Mutating a minibinder against YbeY

The starting design is an 87-residue helical minibinder modelled against endoribonuclease YbeY from Eubacteriales. Every structure and binding effect described here comes from computation, and however reasonable it looks, none has been measured.

Target sequence: MLEIYNADKESEKLIKKVYKAALKYFSQKDIFEVEIEIVDKDEIQSINKEARGVDAVTDVLSFPNLEIRKNLPVKKSDFPLDVDPDSGKLLLGETVMCMDKILEQSEEFGTTPEREAGYLFLHSLLHLFGYDHMEDDEKAEMREKEEEILKTIGLSR

Starting design: RLPIMERVKLMPLAAERKRIGTEIFELVRAGDPANDLRIAELKRQYADVGRKMGITEGPFDFLEKIKRYFTVADANVQRFLALPPAQ

Co-folded model of the target and the binder:
């Protein structure tokens, strides 16, 4: 279950599509509650400074709630203290995205805004799943998973 | 729902409180009386972090002011701690 705030219709559709593709790739049931908040440049700069001590505009920030120490799939019973009693779902975490920054990056890199936003949300989602920045060989494996997932929805590069 | 900046400010404290609550939960579930002093100390630390977050033992109105999403683990620990001792 995604809770998406301040996203336009196209961004919301993209985020949902990427989320479903990632779950399918990992054979993971949708047992999660994930919050995605779209913010402007000033707001994400302030959040970045508060969260990471970096006073700069960035494209995405990730805030994991679960300590996932194994590969997906996982079950709700693996995290009994993290099940929201109202929704019955695991609170996976939050992603904060700045679409204005993402658009600028897509122009600079010569990619489509859809590809750039899809990649960055997917990258954040894998971070929430516990696929953190690890050793160099693990990072390369993670990048391969990201490209495989994006290919299934027509966003490969 | 709290504004995103307020949620971000609470995240380090929420993580600390969750870590403490998880240890309390595991020790109580294990049921070993040798852990009673440790559990009592952890409950004090748990309450201390809660006060830093602006969480009181008061009415549920305060809990509604803090977005429940960031405190779900805390709410589950609170429910667990409110149960009578196992018989």

The binder leans mainly on its first helix. Its I4, M5, V8, K9 and M11 cover a patch that includes target I47, E50, F63 and V96, while its R1, R7 and K18 form salt bridges with target acids. Binder T22, F25, N76 and V77 gather around target L81, and binder Y69 lies against target E33, E35, L91 and G93. Each round mutates the parent sequence, meaning the best design so far, and is judged against it.

Round 1. Problem: What happens when the binder takes K9Y and K18W, both in the first helix? Solution: The pair is predicted to be severely damaging. In the parent, K9 rests on target E50, while K18 forms a salt bridge with target D82 and a hydrogen bond to the backbone of target N65. The variant cannot be placed reliably. Losing two positive charges beside acids is a plausible cause, though neither mutation can be blamed individually.

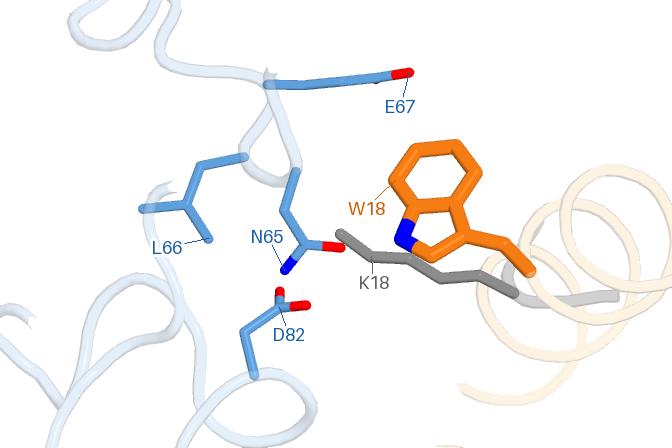
K18W near target N65, L66, E67 and D82, with the variant laid onto the earlier pose, the old side chain gray, the new one orange and target residues blue. Dashes in these pictures mark polar contacts in a single prediction; some don't hold up in repeat predictions, and the text doesn't count them.

Round 2. Problem: How does F25Y, further along the same helix, affect the binder? Solution: It is predicted to be tolerated, with little change, and the parent stays. Tyrosine meets target L81 just as phenylalanine does, suggesting that the ring supplies the contact and the hydroxyl adds little. Elsewhere, binder Y69 trades target E33 for E94, and binder I4 and R79 lose their contacts with target E37 and P85, respectively.

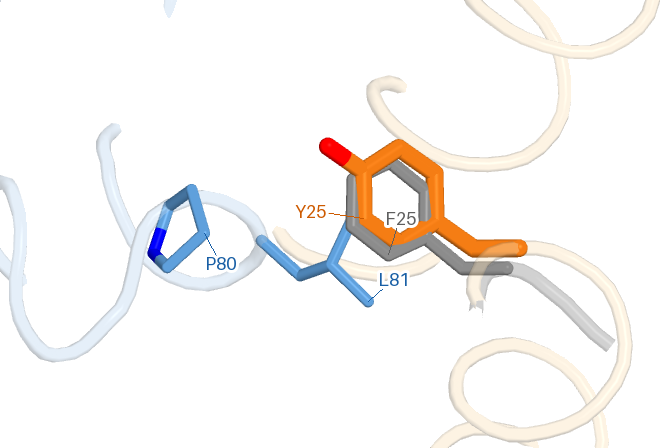
F25Y beside target P80 and L81.

Round 3. Problem: What does I4W do near the start of the first helix? Solution: Predicted affinity is lower. Binder I4 nestles among target E37, I47 and V96, whereas the tryptophan variant has no dependable placement. A site that suits a compact, branched side chain may lack room for a rigid double ring.

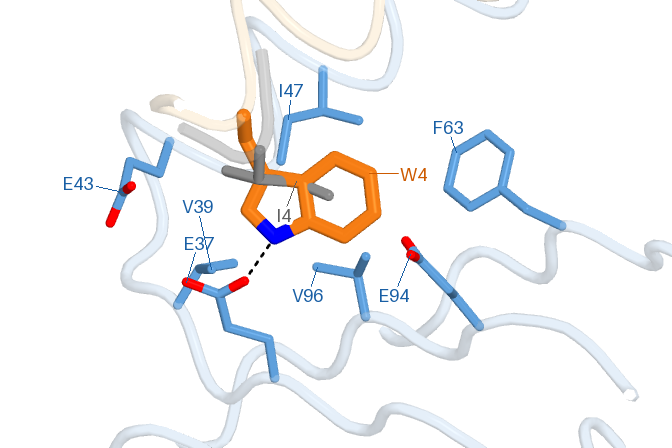
I4W among target E37, I47, F63 and V96.

Round 4. Problem: How does the first helix respond to M11Y? Solution: Computed binding is essentially level, so the parent is retained. Tyrosine keeps the methionine's contact with target F63 and also reaches target E94, making a hydrogen bond. Binder Y69, N76 and R79 meanwhile lose contacts, which may offset the gain. A new hydrogen bond need not improve the whole interface.

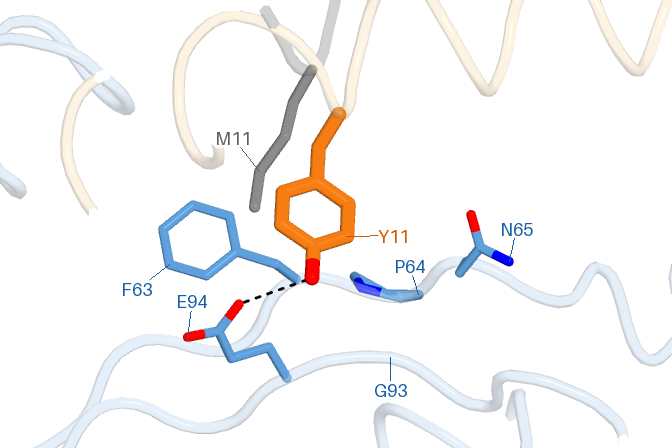
M11Y near target F63 and E94.

Round 5. Problem: What follows from combining K18R and F25D in the binder? Solution: The variant underperforms in silico. Its position on the target is uncertain, so the parent's links from K18 to target N65 and D82, and from F25 to target L81, cannot be confirmed. Arginine preserves the charge, while aspartate puts an acid where a ring meets leucine. That makes F25D the likelier culprit, but this round cannot separate them.

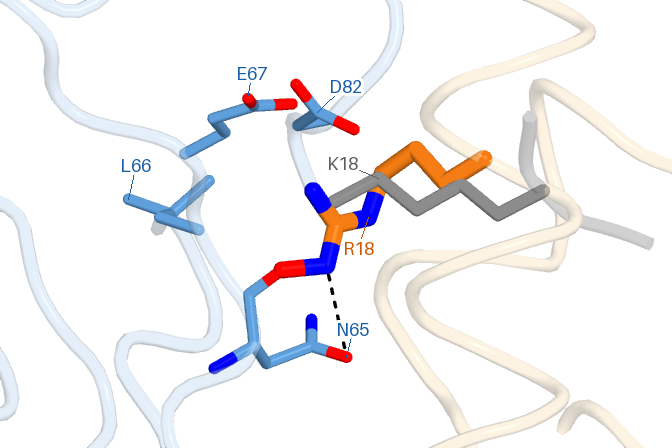
K18R near target N65, L66, E67 and D82.

Round 6. Problem: What is the effect of R7Y in the first helix? Solution: The binder is less likely to bind, by the model. Its R7 forms salt bridges with target E37 and E94, and with tyrosine there no trustworthy arrangement emerges. A neutral ring cannot balance neighbouring carboxylates, so the positive charge probably matters.

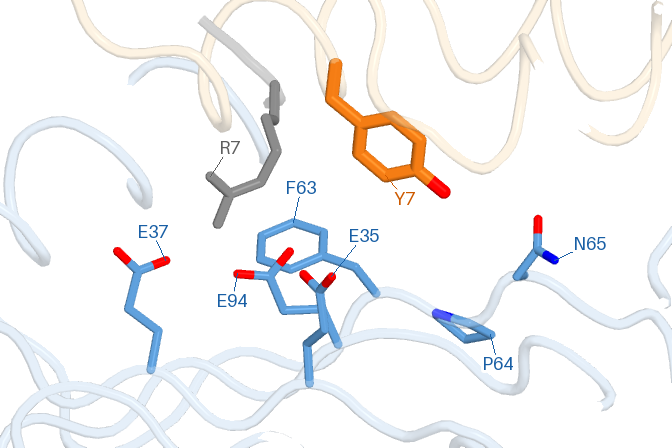
R7Y near target E35, E37 and E94.

Round 7. Problem: How do M5F and V8R, a helical turn apart, fare together? Solution: Computed binding goes down sharply. In the parent, M5 lies along target S46, I47 and E50, and V8 sits against target E50, A51 and F63. The variant finds no convincing fit. Arginine may be too long and polar for the valine's site, although the stiffer phenylalanine could also interfere.

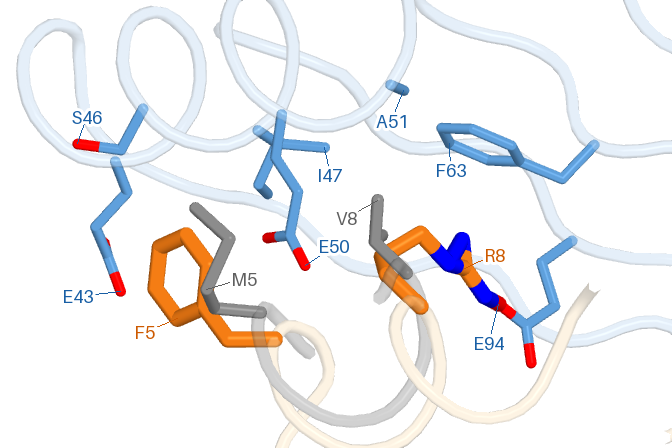
M5F and V8R near target S46, I47, E50, A51 and F63.

Round 8. Problem: What comes of pairing V8K with M11V in that helix? Solution: Predicted affinity is much lower. Both original residues touch target F63, and the model cannot settle on a placement once they are replaced. Lysine brings charge to a largely nonpolar spot, while valine has less reach than methionine and favors helices less. Either could contribute.

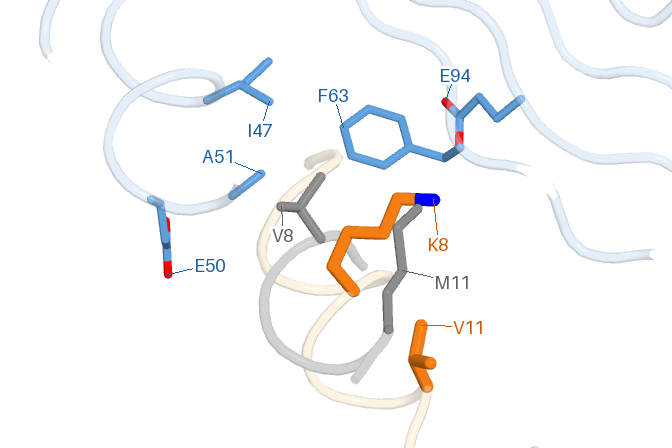
V8K and M11V near target I47, E50, A51 and F63.

Round 9. Problem: What does A86F do in the binder's terminal loop? Solution: It is predicted to be advantageous and joins the parent sequence. Neither alanine nor phenylalanine makes lasting contact with the target, but the binder shifts. Its F62 and K65 now touch target L81, with K65 also hydrogen bonding to that residue's backbone. Binder I4, T22 and Y69 lose contact with target E37, L81 and E33, respectively. The benefit appears to be indirect.

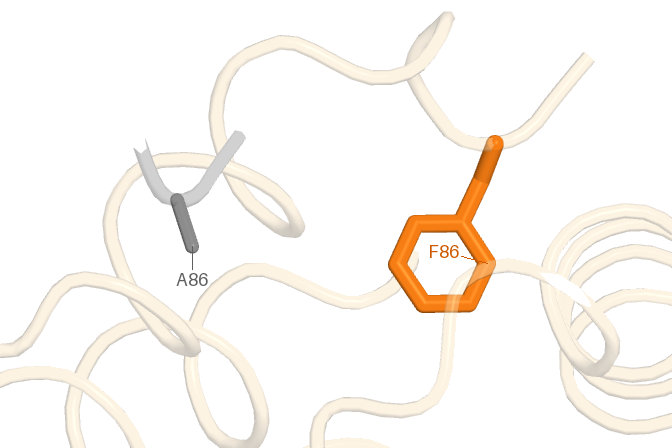
A86F, with the old binder laid onto the new pose and no target residue close enough to draw.

Round 10. Problem: How does the binder fare with T71G, in the loop after its third helix? Solution: It outperforms the parent in silico, and T71G is carried forward alongside A86F. Position 71 has no consistent partner on the target before or after. Glycine might let the loop turn more easily, but the contacts do not explain the gain.

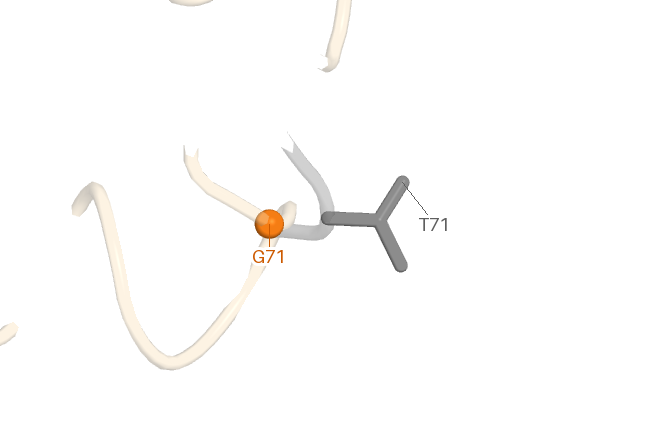
T71G, with the old binder laid onto the new pose and no target residue near enough to show.

Round 11. Problem: What results from V8R in the first helix together with Y69R in the third? Solution: The binder is far less likely to bind, by the model, and its placement becomes unclear. In the current parent, V8 touches target I47, E50, A51 and F63, while Y69 now rests on target P80. Both mutations put charge against mostly nonpolar surfaces. As in rounds 7 and 8, a large predicted loss accompanies a basic residue at position 8, though always with a second mutation.

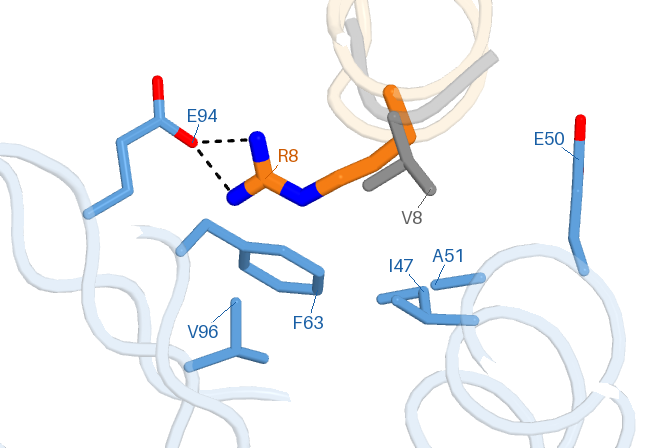
V8R among target I47, E50, A51 and F63.

Round 12. Problem: What happens with F25E in the first helix? Solution: This mutation is predicted to be damaging. Binder F25 covers target P80 and L81, whereas glutamate holds on to neither. New contacts from binder R1, K18 and Y69 do not make up the difference. Together with the tyrosine and aspartate variants, this suggests that the patch prefers a ring to an acid.

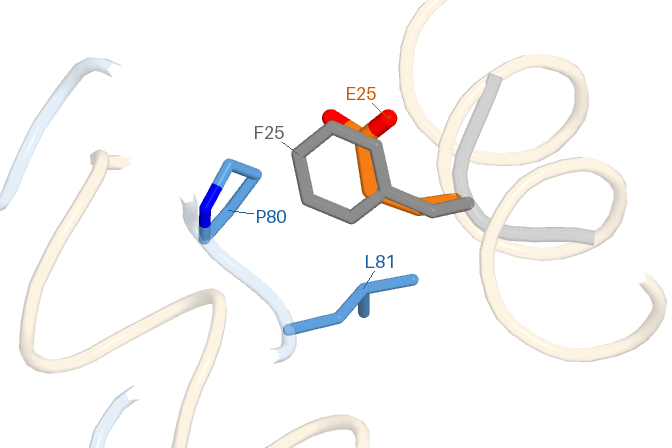
F25E beside target P80 and L81.

Round 13. Problem: How does Y69M affect the binder's third helix? Solution: Computed binding goes down. Methionine still touches target P80, as tyrosine does, so the contacts alone do not account for the drop. A flat aromatic ring may simply fit against proline better than a flexible chain can.

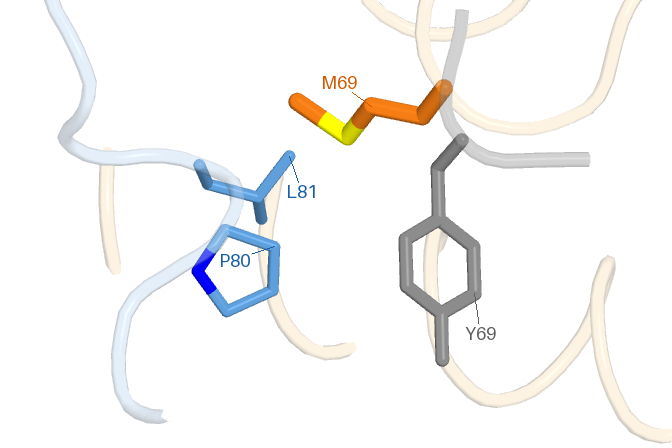
Y69M beside target P80 and L81.

Round 14. Problem: What does K9R change in the first helix? Solution: Predicted affinity is about the same, and the parent keeps its lysine. Arginine maintains the contact with target E50 and adds a salt bridge to it. Such pairs often contribute little when they must compete with water, which may be the case here.

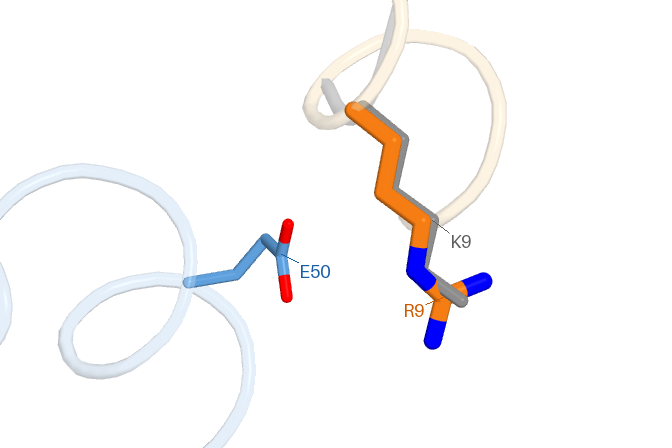
K9R beside target E50.

Round 15. Problem: What is the effect of R1I at the binder's very beginning? Solution: The variant underperforms in silico. Arginine lies against target Y5 and forms salt bridges with target E35 and E37, while isoleucine only grazes Y5. Binder R7 picks up a salt bridge to target E35, but binder K65 and Y69 slip off target L81 and P80. The acidic strands seem to favor a long, positive side chain here.

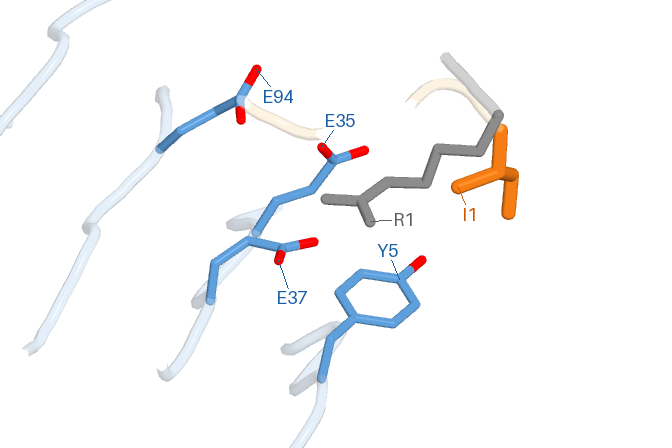
R1I near target Y5, E35 and E37.

Round 16. Problem: How do K67F, in the third helix, and P84R, in the terminal loop, act together? Solution: Predicted affinity is much higher, and both enter the parent sequence. Neither position engages the target steadily, before or after. Elsewhere, binder R1 gains a hydrogen bond to target Y5, R7 a salt bridge to target E35, and K18 a contact with target L81. Binder V8 leaves target E50, and binder K65 leaves target L81. The mutations may alter how the binder presents its helices, but the mechanism and each one's share are unresolved.

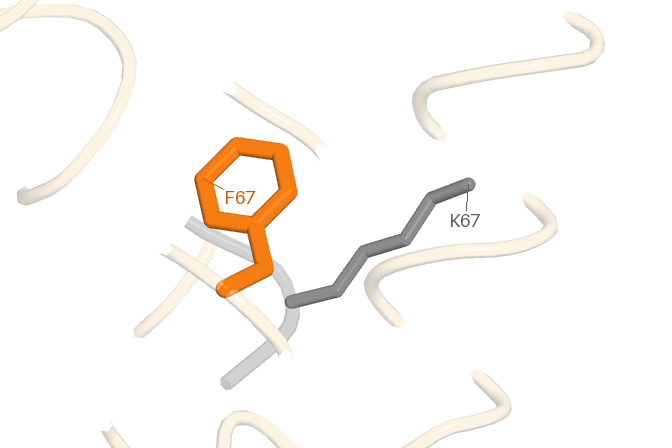
K67F, with no target residue close enough to draw.

The best design overall comes from round 16. It carries K67F, T71G, P84R and A86F, and its computed binding is far above that of the starting design.

Final design: RLPIMERVKLMPLAAERKRIGTEIFELVRAGDPANDLRIAELKRQYADVGRKMGITEGPFDFLEKIFRYFGVADANVQRFLALRPFQ

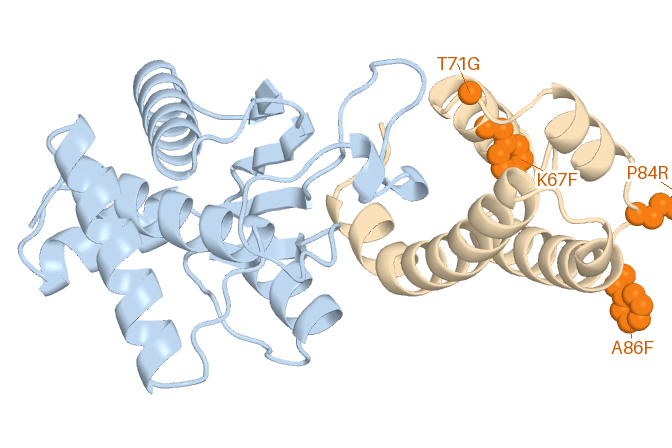
The final complex, with the target pale blue, the binder pale orange and side chains that differ from the start as orange spheres.

The final interface is modelled with confidence. The first helix keeps its main partners, while the third lies along the target's K76 to G88 stretch. There, binder F62, I66, Y69 and F70 together cover target P80, L81, V83 and P85. Binder K65 forms a salt bridge with target D86, and binder Y69 a hydrogen bond with target K76.

What does this target want from a binder? The predictions favor positive side chains facing its acids: arginine at binder positions 1 and 7 for target E35, E37 and E94, and lysine or arginine at 9 for target E50. Lysine at 18 suits target D82, although it is never changed alone. They also favor compact nonpolar residues at binder positions 4 and 8, against target I47, A51, F63 and V96, with methionine retained at 5 and methionine or tyrosine at 11. Around target P80 and L81, they prefer aromatic rings at binder positions 25 and 69.

The predictions argue against removing the charge at binder position 1 or 7, tryptophan at 4, an acid at 25, methionine at 69 and, on evidence from paired mutations only, a basic residue at 8. Extra polar contacts do not guarantee a computed gain. Every mutation carried forward lies at a position without lasting target contact, so the predictions favor preserving the contact residues while exploring the framework that holds them.